The target is the HTH-type transcriptional activator RhaS, from Actinomycetes.

Target sequence: MRKEQGSKVANVIARRMVVPPHRDGGQAQYVAMPLPSTTIDTLGPLLDWMTEHLALDLTVTAVAAKANMSPRTFARRFQAETGTTPARWLGDQRVLAAQHLLENSDLSVDVIAERVGFRGGAVLRQHFLRLRHTTPQAYRRTFRDTERTG

Starting minibinder sequence: SEAVRVLRAAMEEQPPDMMDGDYVESILRRKGVHDLTEDQLRRLKEALDFGDYEEYQRLLREFDQ

In silico complex, binder last:
């Protein structure tokens, strides 16, 4: 009941109540919140969409096109609104998702990379080294050793 | 240039529009490559960070000794 329950609890709330789907507008917001393809004054809806679709093979060029912007314009606006670049933001989000899978599963680095939206294990390793200064496998081992002694 | 060879290999694994300046710098640092000047590295990082991927590739050709 436990591991399946975390996701099911969130789904139970969503399926019973349609009232508060404002945060995740992916499916129920054709009226209240359009898809993040044309926002001029904020990237918030687009950021929410990106967070929810990390597993897709998103590139800065593809996301910029959804926002009807060139990559250069998109990167400029993204940096002004978030303080970081789109590529770094995506990479960091994917590394955090990979960390979770390293901690809570025995999936291989290659499988984790695909699930979080990296093109392969080598790419995941490079982003992981950049952000965490260690390899995914070493991180997993240290996490498991720390959990045993802590 | 050794840096150019390393960065071209990185582009075989993912396109430049999935990279940023810190990613590139991290790769070069990890491989112990430092044959770019500070100005050359800054220009590569800025091209990626500002979404100017044609300029990034142009700079790689320019720096390819």
């Amino acid at each position: 009941m436990r591991k399946e329950q975390g996701s099911k609890v969130a789904n139970v709330i969503a399926r019973r109540m349609v009232v508060p789907p404002h945060r995740d507008g992916g499916q129920a917001q054709y009226v209240a919140m359009p898809l993040p393809s044309t926002t001029i004054d904020t990237l918030g809806p687009l950021l929410d969409w990106m967070t929810e679709h990390l597993a897709l093979d998103l590139t800065v060029t593809a996301v910029a096109a959804k926002a009807n912007m060139s990559p250069r314009t998109f990167a400029r606006r993204f940096q002004a609104e978030t303080g970081t670049t789109p590529a770094r933001w995506l990479g960091d989000q994917r590394v955090l998702a990979a960390q979770h899978l390293l901690e809570n599963s025995d999936l291989s680095v290659d499988v984790i990379a695909e699930r979080v939206g990296f093109r392969g294990g080598a790419v995941l390793r490079q982003h992981f080294l950049r952000l965490r200064h260690t390899t995914p496998q070493a991180y997993r081992r240290t996490f498991r050793d720390t959990e045993r002694t802590g | 240039s050794e840096a150019v060879r390393v960065l071209r290999a990185a582009m075989e694994e993912q396109p430049p529009d999935m990279m940023d300046g810190d990613y590139v710098e991290s790769i070069l640092r990890r491989k112990g490559v430092h044959d770019l000047t500070e100005d050359q590295l800054r220009r590569l990082k800025e091209a990626l960070d500002f979404g100017d991927y044609e300029e990034y590739q142009r700079l790689l050709r320019e720096f390819d000794q």

All structures and binding effects here are computed predictions, and experiments might show otherwise.

## Variant 1

Leucine in place of the binder's Ala10, glycine in place of Pro15, and glutamate in place of both Asp22 and Asp49 — predicted call: better.

The binder shifts on the target. Gly15 only grazes target Arg119, where proline packed, and Glu22 loses the salt bridge to target Arg88. Position 49 leaves target Thr85 for light contact with Val60 and Ala75, while position 10 has no lasting contact either way.

The gains lie elsewhere. Binder Gln14 now hydrogen-bonds to target Gln126 and His127, and binder Glu12 makes a backbone hydrogen bond to target Arg119. Binder Asp17 trades its hydrogen bonds with target residues 59 to 61 for one to the Leu58 backbone and a salt bridge with Arg94. Glycine's flexibility may let the loop resettle, though no swap is isolated. All four carry forward as the reference.

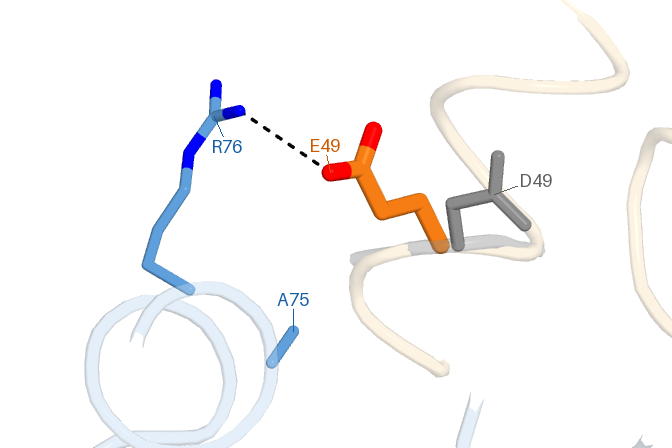
Glutamate in place of Asp49 near target Ala75 and Arg76, with the old binder laid onto the new pose, the old side chain gray, the new one orange and target residues blue. Each close-up shows one of several predicted models, with close polar atoms joined by dashes; the discussion ignores those that don't recur across predictions.

## Variant 2

Alanine in place of Met18 and asparagine in place of Asp20 have a strongly unfavorable predicted effect on binding.

In the reference, binder Met18 nestles against target Gly91, Arg94, Phe118 and His127, and binder Asp20 hydrogen-bonds to target Thr85. Alanine removes most of a hydrophobic side chain, and asparagine removes a charge. Either could matter, but the variant cannot be placed reliably on the target. The reference stands.

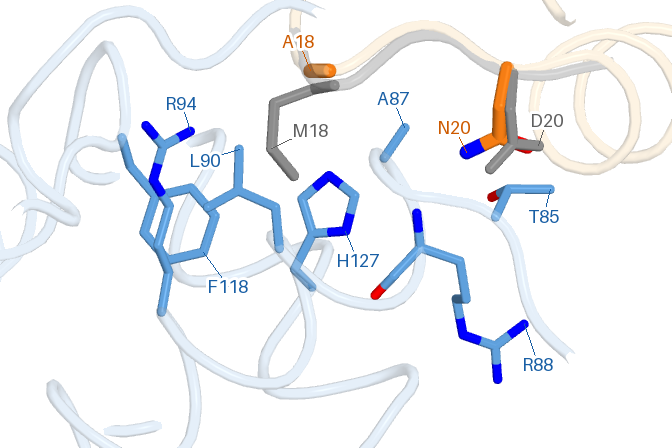
Alanine at 18 and asparagine at 20, laid onto the reference pose near target Thr85, Arg94, Phe118 and His127.

## Variant 3

With glutamine in place of Glu13, glutamate in place of Asp17, glycine in place of Phe50 and asparagine in place of Gly51, the binder is expected to bind much less tightly.

No dependable pose emerges, so the old contacts are the only guide. Glycine removes the ring that lies against target Arg72 and Ala75, and may loosen the binder's third helix. Glutamate keeps the charge that pairs with target Arg94, but its extra length may spoil the bond to the target's Leu58 backbone. None is kept.

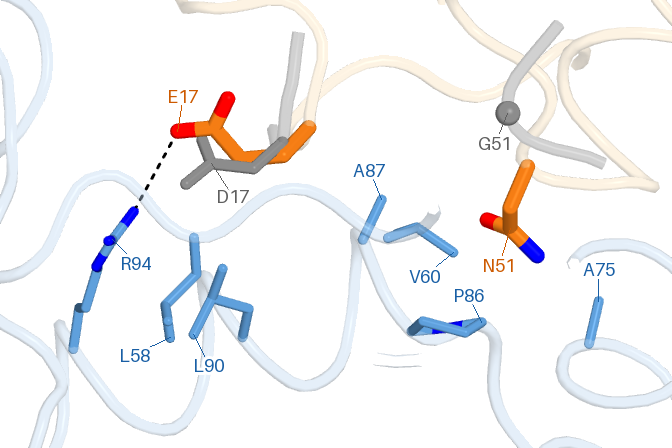
Glutamate at 17 and asparagine at 51, with target Leu58, Val60, Leu90 and Arg94.

## Variant 4

If leucine in place of Glu13, alanine in place of Gln14, lysine in place of Gly15 and valine in place of Tyr53 are engineered into this binder, the target is predicted to find it a far looser partner.

Binder Glu13 and Gln14 both hydrogen-bond to target Gln126 in the reference, which nonpolar side chains cannot do. Valine also lacks the reach of the tyrosine resting on target Thr59. These are plausible causes only, since the modelled placement is uncertain. The reference is unchanged.

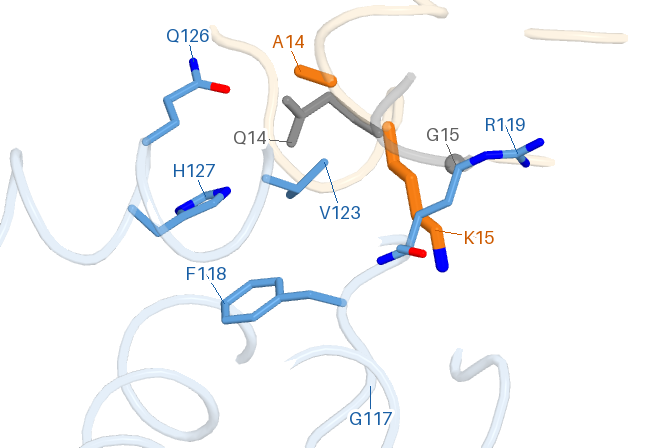
Alanine at 14 and lysine at 15, with target Arg119, Val123, Gln126 and His127.

## Variant 5

If the binder takes aspartate in place of Glu12 and phenylalanine in place of each of Pro16, Met18 and Met19, predicted binding is much poorer.

The reference loop sets Pro16 against target Thr59 and Met18 beside target Gly91 and Phe118, while binder Met19 just brushes target Ala87. Three bulky rings may not fit this arrangement, and losing proline may alter the loop's shape. No convincing complex is predicted, and the swaps are dropped.

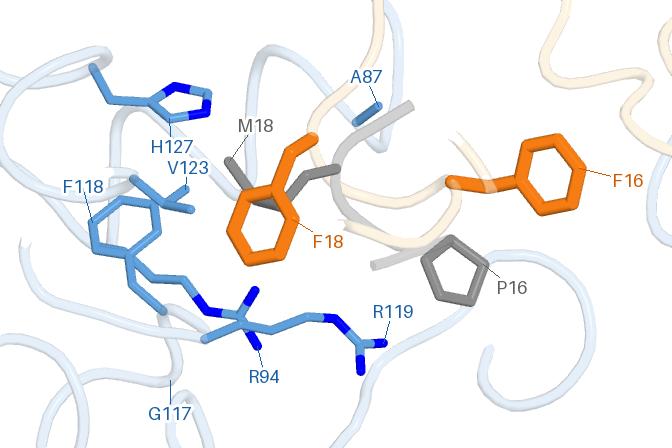
Phenylalanine at 16 and 18, with target Arg94, Phe118, Arg119 and His127.

## Variant 6

Following arginine in place of Glu12 and aspartate in place of Glu49, the binder's predicted affinity increases over the reference.

The contacts do not explain the gain. Position 12 keeps its backbone hydrogen bond to target Arg119, position 49 still skims target Val60 and Ala75, and binder Gln14 stops packing against target Val123. Arginine might help by offsetting the binder's negative charge, but its share cannot be separated. This becomes the reference, with position 49 back to its starting residue.

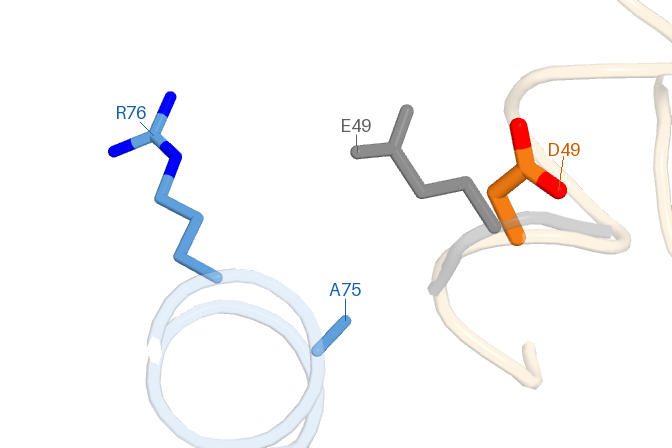
Aspartate in place of Glu49, near target Ala75 and Arg76.

## Variant 7

Aspartate in place of Glu13, glutamine in place of both Glu46 and Phe50, and leucine in place of Tyr53 — predicted call: much worse.

Neutral Gln46 loses the salt bridge to target Arg72, and Gln50 still meets that arginine but no longer covers target Ala75. Leu53 gives up both the packing against target Thr59 and the hydrogen bond to the target's Val60 backbone. Binder position 13 stays peripheral. The losses appear to outweigh a new contact between binder Met18 and target Leu90, and the reference holds.

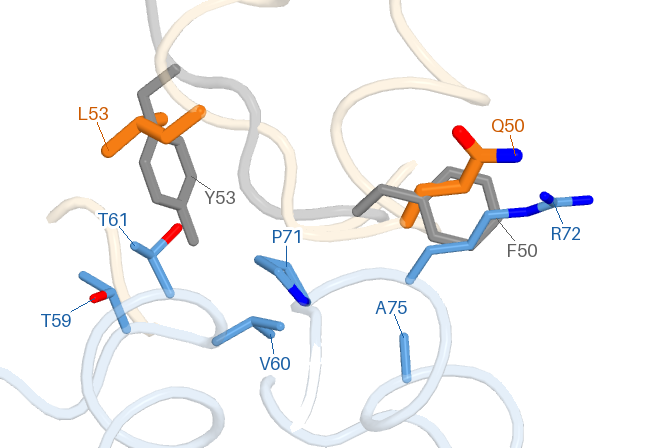
Glutamine at 50 and leucine at 53, with target Thr59, Val60, Arg72 and Ala75.

## Variant 8

For serine in place of Pro16 and isoleucine in place of Tyr53, the computed effect on binding is strongly unfavorable.

Both original rings rest against target Thr59. Serine hardly reaches it, and isoleucine, with no hydroxyl to offer the target's Val60 backbone, makes no stable contact. Binder Asp20 also slips off target Ala87. Loosening two holds on the same threonine probably contributes, and neither swap is kept.

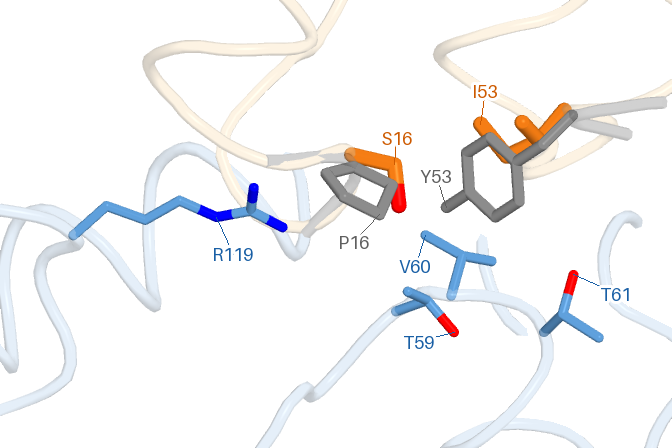
Serine at 16 and isoleucine at 53, with target Thr59, Val60, Thr61 and Arg119.

## Variant 9

With phenylalanine in place of Asp20 and proline in place of Phe50, the binder is expected to bind far less tightly.

A phenyl ring cannot reproduce aspartate's hydrogen bond to target Thr85. Proline offers less surface to target Arg72 and Ala75 and may distort the binder's third helix. There is no trustworthy pose to distinguish these explanations. The reference stays.

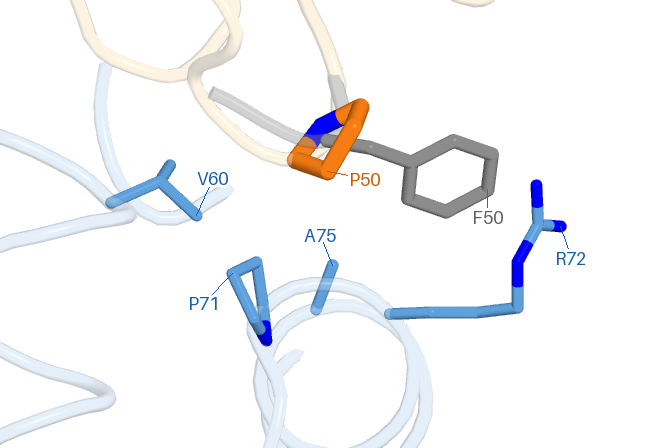
Proline in place of Phe50, laid onto the reference pose near target Val60, Pro71, Arg72 and Ala75.

## Variant 10

Built with glutamine in place of Met18, arginine in place of Asp20, proline in place of Asp49 and tyrosine in place of Gly51, the binder is predicted to be a much looser partner.

The swaps put a polar group where methionine meets target Phe118 and reverse the charge beside target Thr85. They also add a proline to a binder helix and a large ring where glycine skirts target Val60 and Thr61. Any could be responsible, as the pose is unresolved. All are discarded.

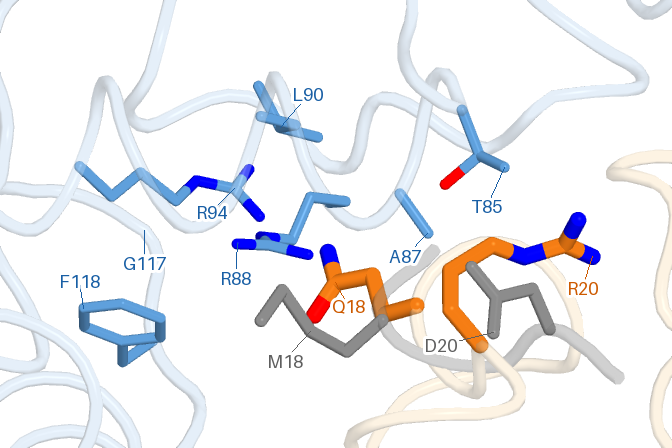
Glutamine at 18 and arginine at 20, with target Thr85, Arg88, Arg94 and Phe118.

## Variant 11

If the binder carries tyrosine in place of Gln14, phenylalanine in place of Met19, lysine in place of Tyr23 and asparagine in place of Tyr53, binding is expected to be far poorer.

Target His127 stands to lose two partners: the hydrogen-bonding amide of binder Gln14 and the ring of binder Tyr23. Asparagine at 53 is probably too short to reach the target's Val60 backbone. The variant finds no clear placement and is set aside.

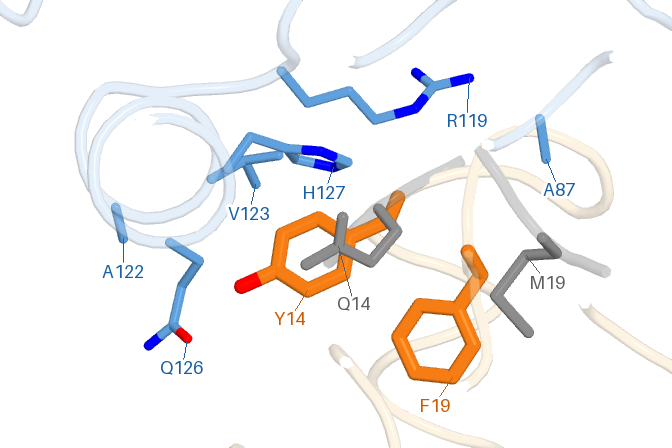
Tyrosine at 14 and phenylalanine at 19, with target Ala87, Val123, Gln126 and His127.

## Variant 12

Following phenylalanine in place of Arg12, glutamine in place of both Pro16 and Phe50, and histidine in place of Tyr53, modelled affinity decreases sharply from the reference.

The glutamines replace nonpolar rings that lie against target Thr59, Arg72 and Ala75. Histidine is aromatic but shorter than tyrosine, so it may miss the target's Val60 backbone. The pose is too uncertain to confirm this, and nothing carries forward.

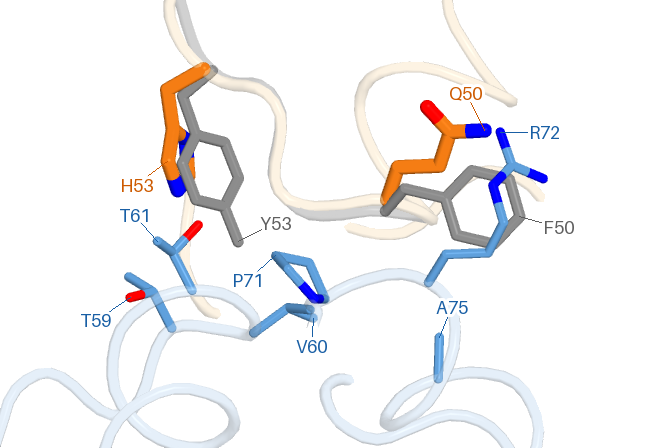
Glutamine at 50 and histidine at 53, laid onto the reference pose near target Thr59, Val60, Arg72 and Ala75.

## Variant 13

Isoleucine in place of both Asp20 and Phe50, threonine in place of Gly51 and leucine in place of Tyr53 — predicted call: far worse.

Aliphatic side chains at 20 and 53 cannot hydrogen-bond to target Thr85 or the Val60 backbone. At 50, a branched chain replaces a flat face suited to lying along target Arg72. Hydrophobicity alone may be insufficient, though no reliable pose shows why. The reference remains.

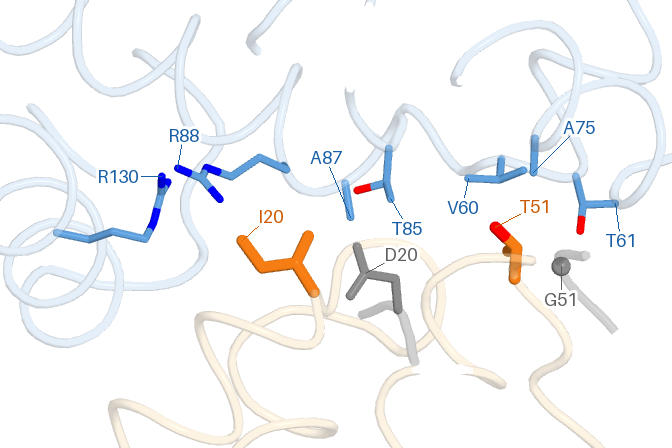
Isoleucine at 20 and threonine at 51, with target Val60, Thr61, Thr85 and Ala87.

## Variant 14

Phenylalanine in place of Tyr23 and leucine in place of Glu46 have a highly unfavorable computed effect on binding.

Leucine cannot form the salt bridge with target Arg72, whereas phenylalanine retains a ring that could meet target His127. The lost charge is the more obvious suspect, but without a credible pose or a single swap, the missing hydroxyl cannot be excluded. Neither is adopted.

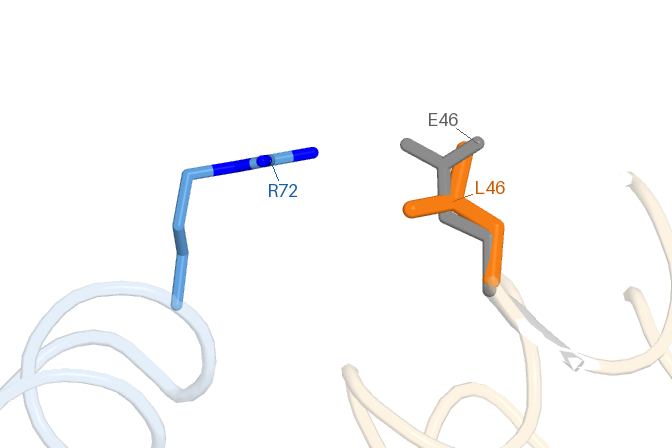
Leucine in place of Glu46, laid onto the reference pose beside target Arg72.

## Variant 15

With histidine in place of Met18 and alanine in place of Gly51, the binder is expected to bind much less tightly.

The pose shifts, and His18 sits against target Thr59, away from methionine's site at Gly91, Phe118 and His127. Ala51 picks up target Pro71, but binder Arg12 and Gln14 lose their hydrogen bonds to target Arg119 and Gln126, respectively. The vacated site may prefer a flexible, nonpolar chain to a polar ring. The reference is retained.

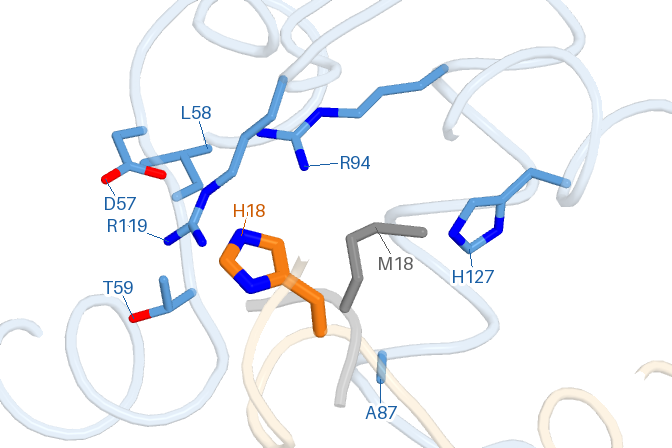
Histidine in place of Met18, with target Thr59, Arg94, Arg119 and His127.

## Variant 16

If asparagine in place of Glu13 and serine in place of Gln14 are engineered into the binder, the target is predicted to find it a much looser partner.

Position 13 remains marginal. Ser14 makes a backbone hydrogen bond to target Arg119 but loses glutamine's bonds to Gln126 and His127, probably because it is too short. A restored salt bridge between binder Glu22 and target Arg88 does not appear to compensate. Both swaps are dropped.

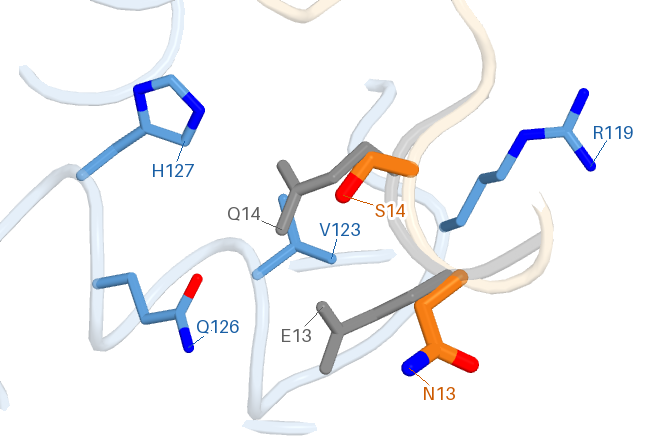
Asparagine at 13 and serine at 14, with target Arg119, Val123, Gln126 and His127.

## Variant 17

If the binder takes tyrosine in place of Met19 and aspartate in place of Phe50, modelled binding is far poorer.

Tyr19, like methionine, only brushes target Ala87. Asp50 comes near target Arg72 and Arg76 without forming a salt bridge, and the ring's packing against target Arg72 and Ala75 is gone. The binder shifts, taking its Pro16 off target Thr59. Despite the arginines, this spot seems to favor a broad nonpolar surface over a negative charge. The reference stands.

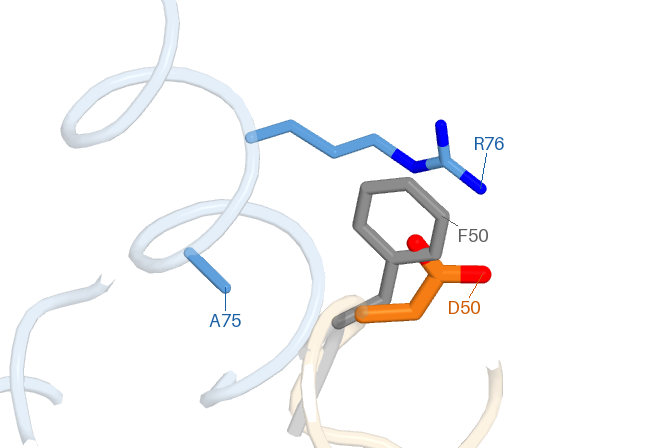
Aspartate in place of Phe50 near target Ala75 and Arg76, with the old binder laid onto the new pose.

## Variant 18

Following phenylalanine in place of Arg12 and threonine in place of Pro16, predicted affinity falls steeply from the reference.

Phe12 loses the backbone hydrogen bond to target Arg119, and Thr16 leaves target Thr59. The unchanged binder Asp17 also lets go of target Leu58 and Thr59, suggesting that proline's rigidity may position its neighbor, although either swap could be responsible. Neither carries forward.

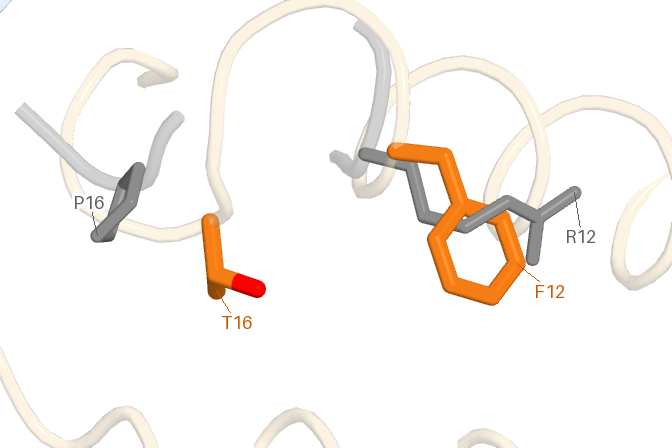
Phenylalanine at 12 and threonine at 16, with the old binder laid onto the new pose and no target residue close enough to draw.

## Variant 19

Leucine in place of both Glu13 and Asp49, glutamate in place of Gln14 and tryptophan in place of Tyr53 — predicted call: much worse.

Leu13 gains packing against target Val123, while Leu49 makes only glancing contacts. Glu14 bonds to target His127 but no longer to Gln126. Trp53 leans on target Val60 without tyrosine's hydrogen bond, and binder Arg12 loses its bond to target Arg119. New hydrophobic contact seems a poor exchange for these polar links, and the swaps are rejected.

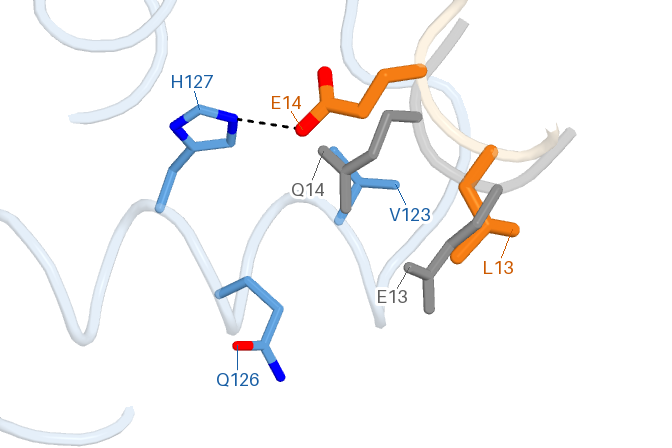
Leucine at 13 and glutamate at 14, with target Val123, Gln126 and His127.

## The resulting design and the target's preferences

Variant 6 is the best design overall and is predicted to bind far better than the start. It carries leucine in place of Ala10, arginine in place of Glu12, glycine in place of Pro15 and glutamate in place of Asp22.

Final sequence: SEAVRVLRALMREQGPDMMDGEYVESILRRKGVHDLTEDQLRRLKEALDFGDYEEYQRLLREFDQ

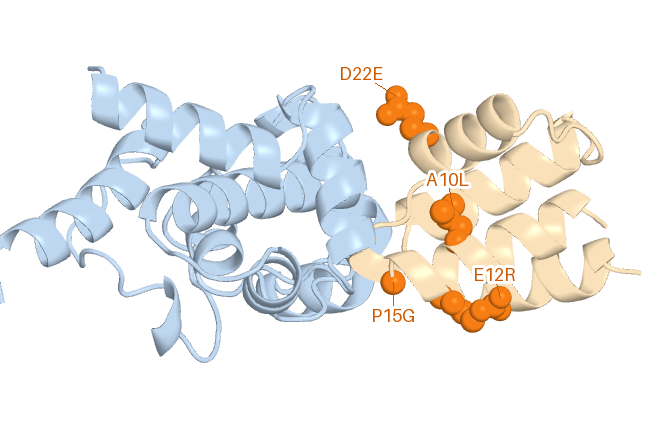
The whole final complex, with the target pale blue, the binder pale orange and side chains that differ from the start as orange spheres.

Every variant combines swaps, so preferences at individual positions are inferred. In the binder's first loop, the predictions favor a rigid Pro16 against target Thr59, a short acidic Asp17 linking target Arg94 and the Leu58 backbone, a flexible nonpolar Met18 against target Gly91, Phe118 and His127, and Asp20 accepting a hydrogen bond from target Thr85. On either side, they favor the long amide of binder Gln14 reaching target Gln126 and His127, and the ring of binder Tyr23 against that histidine. Binder position 12 keeps its backbone bond to target Arg119 as either glutamate or arginine.

Further along the binder, the predictions favor an acidic Glu46 paired with target Arg72, an aromatic Phe50 across target Arg72 and Ala75, and Tyr53, which both covers target Thr59 and bonds to the Val60 backbone. They disfavor designs that replace these two rings, add prolines to the third helix, enlarge binder Gly51, crowd the first loop with aromatics or trade hydrogen-bonding side chains for hydrophobic bulk.